Substitutions in a nanobody against a DUF5817 domain protein

The target is a DUF5817 domain-containing protein from an unclassified Methanimicrococcus.

Target sequence: MSWYVFICPKCQSQAQLWQPGHKTVACQKCGAKLQTDSLRFFGPFETQAEAVEKRSVLQAELSQTPGSLSASALTAPVDKEVLIKPIKVKKPQQIILDILKENGTMIVADCEFYCGERGVDGDDFHKILDKLIQAGEVYRPDKGLIALV

Starting nanobody, numbered sequentially along the chain: EVQLVESGGGLVQPGGSLRLSCAASGRIPNIPLMGWYRQAPGKGRELVAGILYLSGRTGYADSVKGRFTISRDNAKNTLYLQMNSLRPEDTAVYYCAFETMRPVGGTPLFDFYWGQGTLVTVSS

Here is the predicted structure of the unmutated complex.
């Protein structure tokens, strides 16, 4: 099981962990939907811990004001061929419910992120979540949290 | 939510020393990165020193290497920066930063927190 790290090319402010499995990934910071075959990756890392440490170094550098260090402080990423697996066609409602079933009570933003990994657009996520709450299938146990009824 | 409070800034003469502290509120279970940044008047914010939680490895900007030492006390969720042989060009607002990791049911997610800053002035 291999881990990778990429830098979001849209905001250039977020380093993020990734594993092969989907054609797209959402940036945690800016929300951009990114095509994985156009990303550059650091890796492979055999353990999550190794990838987290590499990501943490990159994120510390990215958290400076742009231009504070020379461009050479950002190393060129290692390009890797990405295996793209077929994505099962599921209704967005079912994707939300499945994520909540797997994880239990969650932060709304985390659920949105994982839904994005499965192809649910962020604008659609909130509309569908509201409908699930109105239908009594999902509820808010506290501010910013959601859970299955 | 994490709140960070810096202390230890002040006025010091060139060649002097200061020790900065940064205390985090509450219990924070996973902090893969802690660091100090600084921003001089009219300049961008730059990384001064960082420490990785799991390995304990440290890194420093070239401009402070050999003069500054980052350290931590995990029991108190406190980060330190020992600044020796201070120079006028070290004058800046110093910010601590913590990054937290949330192990949810997929790829880990991260949040980055900043302190309010503490002013360090190095002048005769």
């Amino acid at each position: 099981m291999s881990w990778y790290v990429f830098i979001c090319p849209k905001c250039q402010s977020q380093a993020q962990l990734w594993q092969p499995g989907h054609k797209t990934v959402a940036c945690q910071k800016c929300g951009a939907k990114l095509q994985t075959d156009s990303l550059r990756f650091f890796g492979p890392f055999e353990t999550q811990a190794e990838a987290v440490e590499k990501r943490s170094v990159l994120q510390a550098e990215l958290s400076q004001t742009p231009g504070s260090l020379s461009a050479s402080a950002l190393t060129a990423p290692v390009d890797k061929e990405v295996l793209i697996k077929p994505i099962k066609v599921k209704k967005p409602q079912q994707i939300i419910l499945d994520i909540l079933k797997e994880n239990g009570t969650m932060i709304v933003a985390d659920c949105e992120f994982y839904c994005g990994e499965r192809g649910v657009d962020g604008d659609d996520f909130h509309k569908i979540l509201d409908k699930l709450i109105q239908a009594g299938e999902v509820y808010r146990p506290d501010k910013g949290l959601i859970a299955l009824v | 939510e994490v709140q960070l409070v810096e202390s230890g800034g002040g006025l010091v003469q060139p060649g002097g020393s200061l020790r900065l502290s940064c205390a985090a509120s509450g219990r924070i279970p996973n902090i893969p990165l802690m660091g100090w940044y600084r921003q001089a008047p009219g300049k961008g914010r730059e990384l001064v020193a960082g420490i990785l939680y799991l390995s304990g490895r440290t890194g420093y900007a070239d401009s402070v290497k050999g003069r500054f030492t980052i350290s931590r006390d995990n029991a108190k969720n406190t980060l330190y920066l020992q600044m020796n042989s201070l120079r006028p060009e070290d004058t800046a607002v110093y910010y601590c930063a913590f990054e937290t990791m949330r192990p949810v049911g997929g790829t880990p997610l991260f949040d980055f927190y900043w302190g309010q800053g503490t002013l360090v002035t190095v002048s005769s």

All structures and binding effects here are computed, and none comes from an experiment.

Trial 1. What happens when the binder's phenylalanine 112, in CDR3, is changed to histidine?

Result: The variant is predicted to bind much more weakly than the parent, the best design so far. Phe112 rests against the target's helical Gln59 and Ser63, whereas histidine finds no stable partner. The binder shifts, and its Leu33 and Tyr37 lose hold of target Ala60. A smaller, more polar ring seems a poor fit.

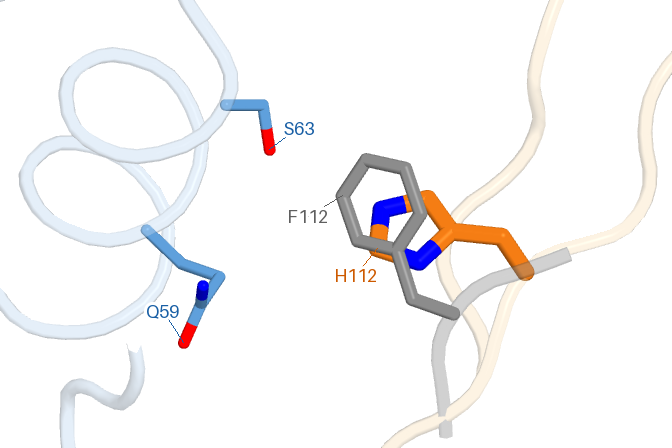
Phenylalanine 112 to histidine beside target Gln59 and Ser63, with the old side chain gray, the new one orange and target residues blue. In every panel, a dashed line is a polar contact in that particular model; the description keeps to bonds found in a majority of the models.

Trial 2. How does changing binder phenylalanine 112 to aspartate affect binding?

Result: It is predicted to bind worse. Aspartate only grazes target Gln59 and no longer reaches Ser63. The short, charged side chain probably cannot replace the ring's broad packing surface.

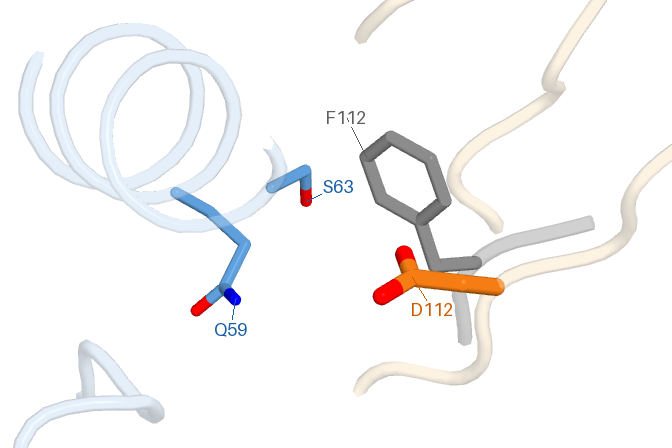
Phenylalanine 112 to aspartate, with target Gln59 and Ser63.

Trial 3. What comes of changing proline 108 to serine in the binder's CDR3?

Result: This design is predicted to bind far worse. Proline nestles against target Trp3, Leu17 and Gln48, and serine keeps only Leu17. The binder moves, forming new loop hydrogen bonds to target Gln16 and Gln19 but losing its Tyr37 contacts with Ala60 and Ser63. The position may need more nonpolar surface than serine offers.

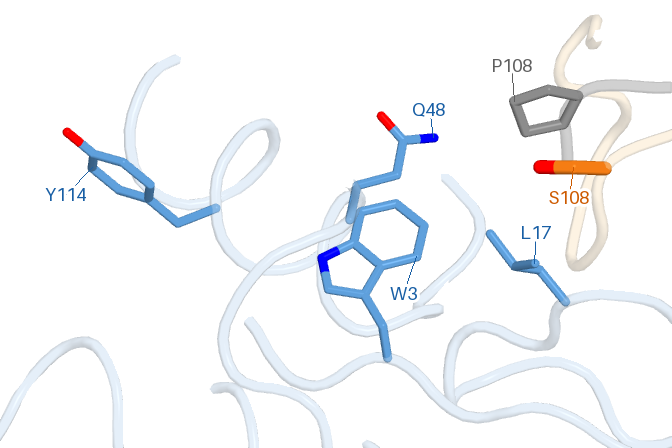
Proline 108 to serine, with target Trp3, Leu17, Gln48 and Tyr114.

Trial 4. What if the binder's phenylalanine 112 is changed to valine?

Result: The nanobody is predicted to bind more weakly. Valine makes no lasting contact with target Gln59 or Ser63, and binder Phe110 loses its backbone hydrogen bond to target Gln28. Being hydrophobic is apparently not enough without the ring's reach.

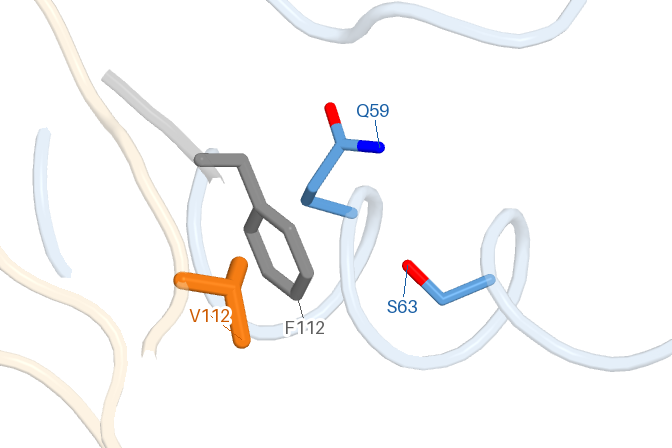
Phenylalanine 112 to valine, with target Gln59 and Ser63.

Trial 5. How does the binder fare with leucine 54 to tryptophan, phenylalanine 110 to tyrosine and phenylalanine 112 to tyrosine?

Result: It is predicted to bind worse. In CDR2, Trp54 keeps leucine's contacts with target Ala49 and Glu53, adding Val52 and a backbone hydrogen bond to Glu53. In CDR3, Phe110 packs against target Leu17, Val52 and Arg55 and hydrogen bonds through its backbone to Gln28, but tyrosine retains only Arg55. Tyr112 loses steady contact as the binder shifts. The CDR3 losses may outweigh the CDR2 gain, though the three effects cannot be separated.

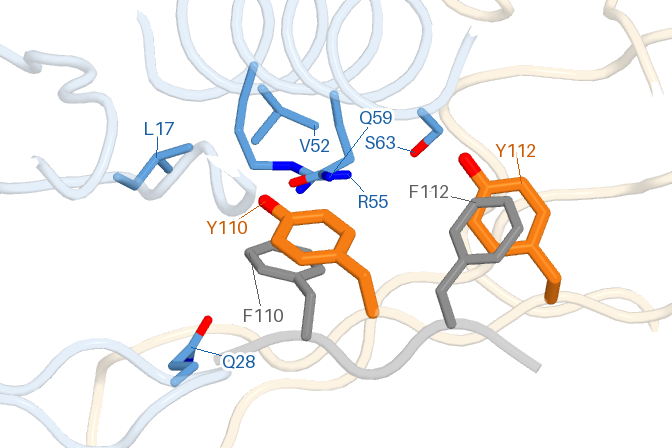
Phenylalanines 110 and 112 to tyrosine, with target Leu17, Gln28, Val52, Arg55, Gln59 and Ser63.

Trial 6. What follows from leucine 33 to lysine, glutamate 99 to proline and phenylalanine 110 to serine in the binder?

Result: The combination is predicted to bind much worse, and no reliable complex emerges. In the parent, CDR1's Leu33 lies against target Ser56 and Ala60, and CDR3's Glu99 forms a salt bridge with target Arg55. Adding charge at the first, removing it at the second or losing the Phe110 ring could each do harm.

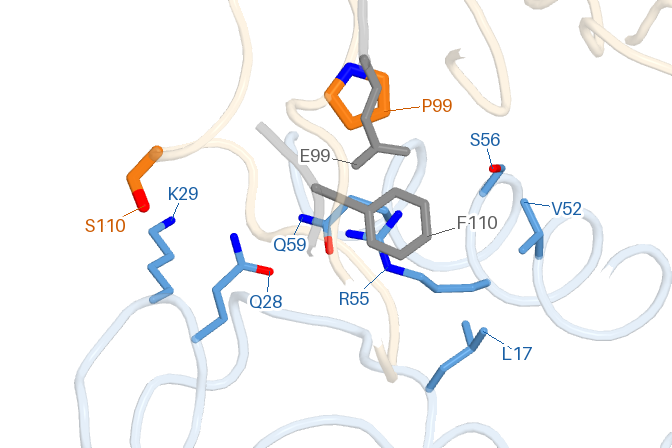
Phenylalanine 110 to serine and glutamate 99 to proline, overlaid on the parent's pose, with target Leu17, Gln28, Val52 and Arg55 among the residues drawn.

Trial 7. What does binder phenylalanine 110 to leucine do on its own?

Result: The variant is predicted to bind far more weakly. Its placement on the target is uncertain, so leucine's contacts cannot be described. Since leucine is also hydrophobic, the size and flat face of phenylalanine probably matter among target Leu17, Val52 and Arg55.

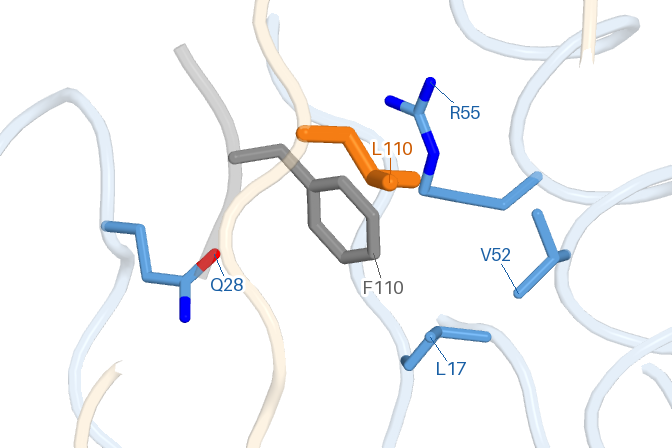
Phenylalanine 110 to leucine, with target Leu17, Gln28, Val52 and Arg55.

Trial 8. What is the effect of proline 32 to valine, threonine 100 to alanine and arginine 102 to isoleucine in the binder?

Result: Together they give a design that is predicted to bind worse. Val32 in CDR1 touches target Val52 as proline did, and position 100 has no regular partner before or after. Ile102 gives up arginine's salt bridge to target Asp110, while binder Met101 slips off Val52. The lost charge pair is a plausible cause, but it is not tested alone.

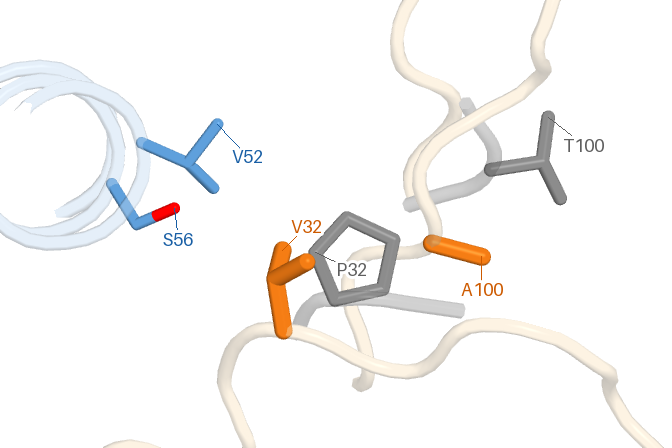
Proline 32 to valine and threonine 100 to alanine, with target Val52 and Ser56.

Trial 9. How do leucine 33 to isoleucine, proline 108 to lysine and phenylalanine 110 to valine affect the binder?

Result: It is predicted to bind far worse, with no dependable binding arrangement. Losing the Phe110 ring could be enough, given trial 7. A charge near target Trp3 and Leu17, or altered branching beside Ser56 and Ala60, may also contribute.

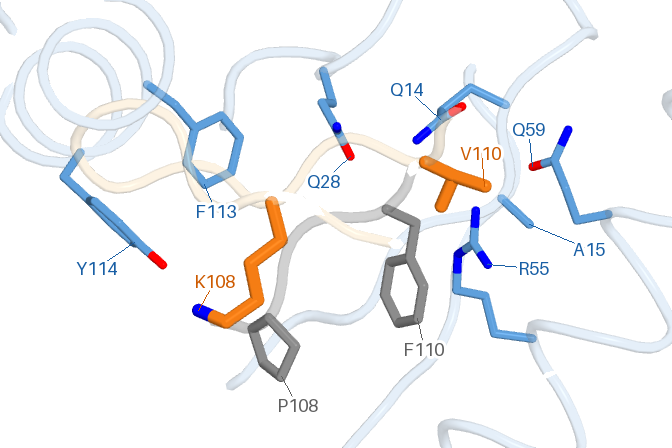
Phenylalanine 110 to valine and proline 108 to lysine, overlaid on the parent's pose, with target Gln28, Arg55 and Tyr114 among the residues drawn.

Trial 10. What happens with binder phenylalanine 112 to tyrosine alone?

Result: This variant is predicted to bind more weakly. Tyrosine leaves target Gln59 and merely brushes Ala60 and Ser63. The binder shifts, and its Thr107 and Pro108 lose target Leu17 and Trp3, respectively. In this parent, the added hydroxyl seems to unsettle the ring's packing.

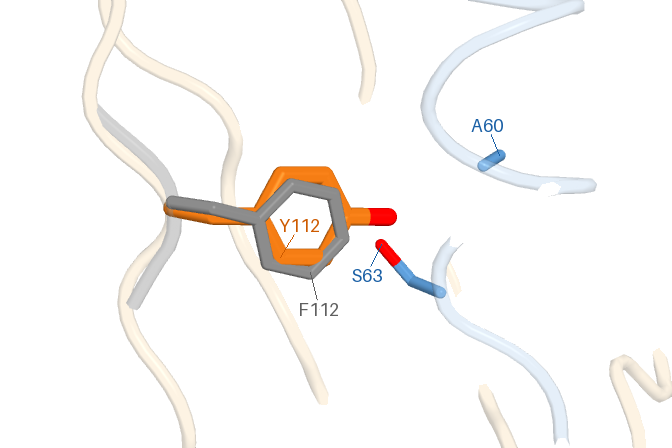
Phenylalanine 112 to tyrosine, with the parent overlaid on the new pose, beside target Ala60 and Ser63.

Trial 11. What if the binder carries leucine 54 to phenylalanine, valine 104 to tryptophan and phenylalanine 110 to tyrosine?

Result: The design is predicted to bind worse. Phe54 gains the same contacts as Trp54 did, but Trp104 in CDR3 loses valine's contact with target Tyr114. Tyr110 again holds only target Arg55, and binder Pro108 loses its packing as the pose changes. The repeat suggests that a hydroxyl sits poorly near target Leu17 and Val52, though neither trial isolates it.

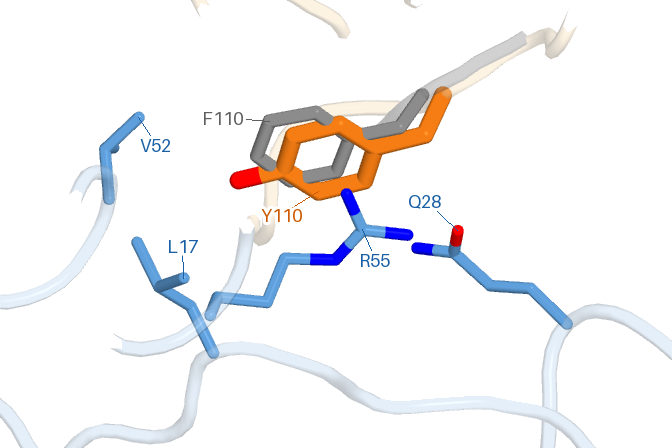
Phenylalanine 110 to tyrosine, with the parent overlaid on the new pose, beside target Leu17, Gln28, Val52 and Arg55.

Trial 12. How does changing binder leucine 54 to isoleucine turn out?

Result: It is predicted to bind about as well as the parent, which stays in place. Isoleucine keeps target Ala49 and Glu53 and adds Val52 and a backbone hydrogen bond to Glu53, while binder Leu47 loses target Ala60. Either nonpolar isomer appears to suit this stretch of helix.

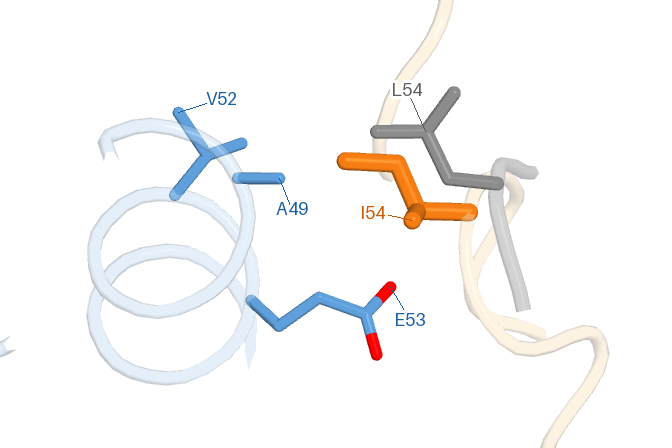
Leucine 54 to isoleucine, with target Ala49, Val52 and Glu53.

Trial 13. What does changing the binder's glutamate 99 to aspartate do?

Result: The variant is predicted to bind more tightly and becomes the parent. The salt bridge to target Arg55 survives, the binder shifts, and its framework Leu47 picks up target Ala71. A shorter, less flexible acid may hold the charge pair in a more favorable position, although the contacts do not establish this.

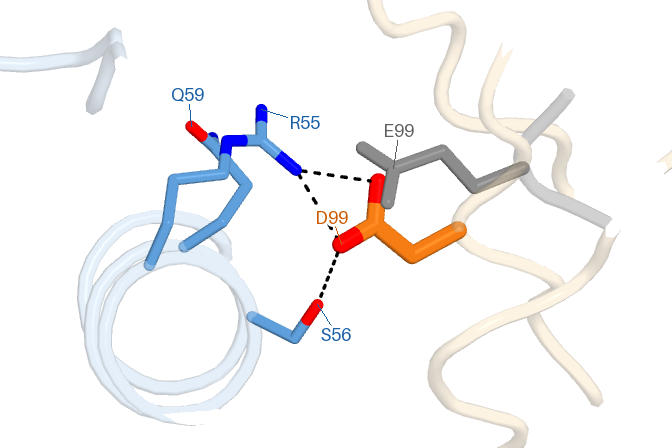
Glutamate 99 to aspartate, with target Arg55, Ser56 and Gln59.

Trial 14. With Asp99 in place, what comes of serine 55 to aspartate, glycine 59 to arginine and phenylalanine 110 to valine in the binder?

Result: This design is predicted to bind much more weakly and cannot be placed with confidence. In CDR2, Ser55 hydrogen bonds to target Glu53, which could repel an aspartate. Gly59 skims the target's Ala71, Ala73 and Leu74, where arginine might be crowded. The Phe110 ring is also gone, so the cause cannot be pinned down.

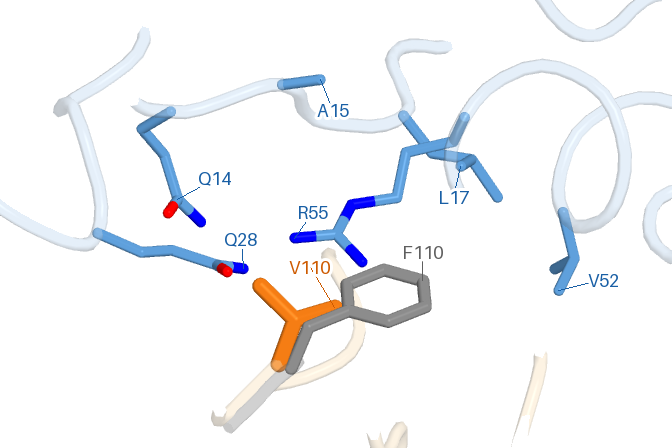
Phenylalanine 110 to valine, overlaid on the parent's pose, with target Gln14, Ala15, Leu17, Gln28, Val52 and Arg55.

Trial 15. How does binder phenylalanine 112 to tyrosine fare in the Asp99 parent?

Result: It is predicted to bind about equally well, and the parent is kept. This time tyrosine preserves the packing against target Gln59 and Ser63, and binder Arg45 gains a hydrogen bond to the Ser63 backbone. Only Asp99 distinguishes this from trial 10, so the pose it brings may leave room for the hydroxyl.

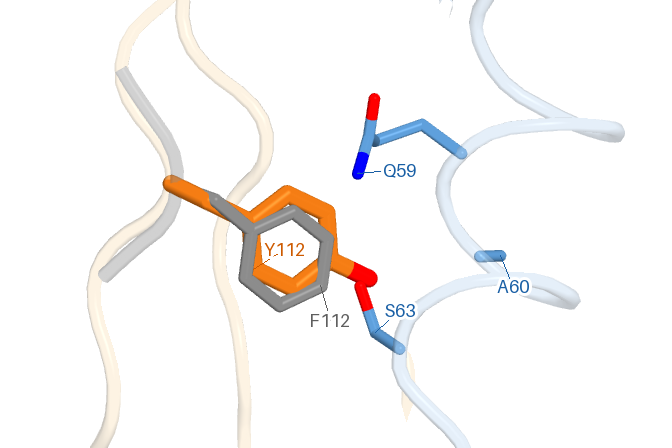
Phenylalanine 112 to tyrosine, with the parent overlaid on the new pose, beside target Gln59, Ala60 and Ser63.

Trial 16. What happens when leucine 52 is changed to aspartate in the binder's CDR2?

Result: The nanobody is predicted to bind far worse. Leucine lies against target Glu53 and Val57, whereas aspartate loses Val57 and brings a negative charge close to Glu53. The binder shifts and its Arg57 pairs with Glu53, apparently too little to offset the repulsion and lost packing.

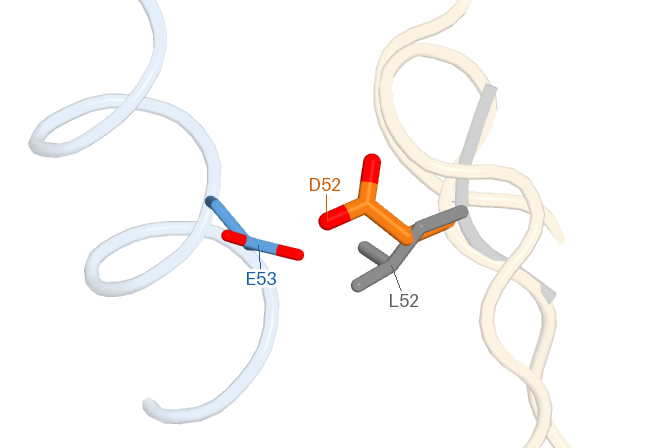
Leucine 52 to aspartate, with the parent overlaid on the new pose, beside target Glu53.

Trial 17. What do leucine 33 to proline, glycine 50 to alanine and leucine 54 to lysine do to the binder?

Result: It is predicted to bind much worse. Pro33 keeps target Ser56 but loses Ala60, and binder Pro32 comes off target Val52. Ala50 in CDR2 firms up glycine's faint contact with target Leu74. Lys54 loses target Ala49 and scarcely meets Glu53, despite their opposite charges. Reduced nonpolar packing along the helix is a likely explanation, with no single substitution isolated.

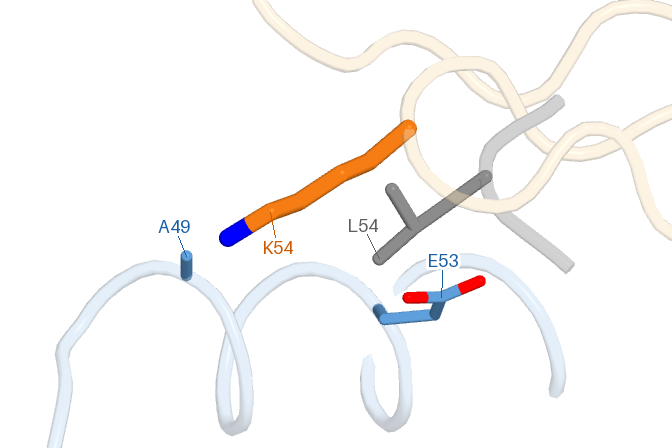
Leucine 54 to lysine, with target Ala49 and Glu53.

Trial 18. What is the effect of tyrosine 53 to isoleucine, serine 55 to alanine and proline 108 to leucine in the binder?

Result: The variant is predicted to bind better, and all three substitutions are carried forward. Position 53 in CDR2 has no steady partner either way. Ala55 trades serine's hydrogen bonds to target Glu53 for packing. Leu108 keeps target Gln48, gives up Trp3 and Leu17, and gains a backbone hydrogen bond to Gln28. The binder shifts, bringing its framework Glu46 and Leu47 against the target loop at Ser70, Ala73 and Leu74. This new fit may explain the gain, but no one substitution can be credited.

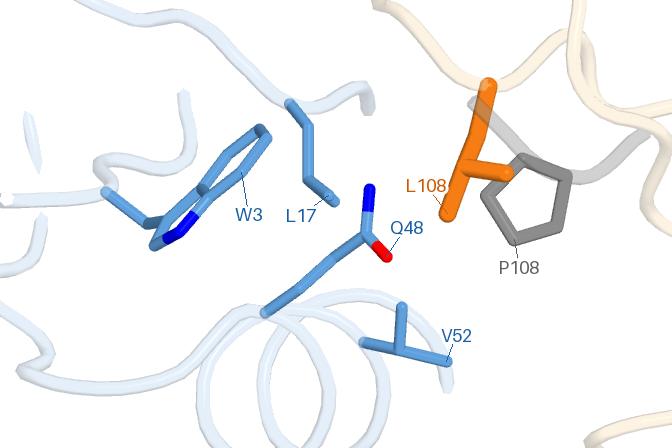
Proline 108 to leucine, with target Trp3, Leu17, Gln48 and Val52.

The best design overall comes from trial 18. It carries Ile53, Ala55, Asp99 and Leu108, has a confidently modelled interface and is predicted to bind more tightly than the starting nanobody.

Final sequence: EVQLVESGGGLVQPGGSLRLSCAASGRIPNIPLMGWYRQAPGKGRELVAGILILAGRTGYADSVKGRFTISRDNAKNTLYLQMNSLRPEDTAVYYCAFDTMRPVGGTLLFDFYWGQGTLVTVSS

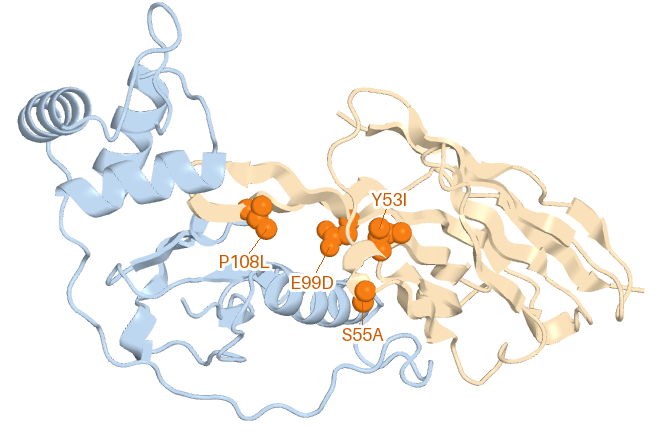
The whole final complex, with the target pale blue, the binder pale orange and side chains that differ from the start as orange spheres.

What does this target want from a binder?

The predictions favor phenylalanine at binder position 110, against target Leu17 and Arg55; every design that replaces it is predicted to bind worse. Position 112 needs a large ring against target Gln59 and Ser63, either phenylalanine or, alongside Asp99, tyrosine. Position 99 favors an acid paired with target Arg55, and aspartate is preferred to glutamate.

Nonpolar side chains at binder positions 32, 33, 52 and 54 cover the target helix from Val52 to Ala60, and proline or leucine at 108 meets target Gln48. Framework Tyr37, Arg45, Leu47 and Trp114 hold the helix end and the loop beyond, though they were never varied.

The predictions argue against histidine, aspartate or valine at binder position 112, serine at 108, even a hydrophobic stand-in such as leucine at 110, and aspartate at 52, where it faces the target's negatively charged Glu53.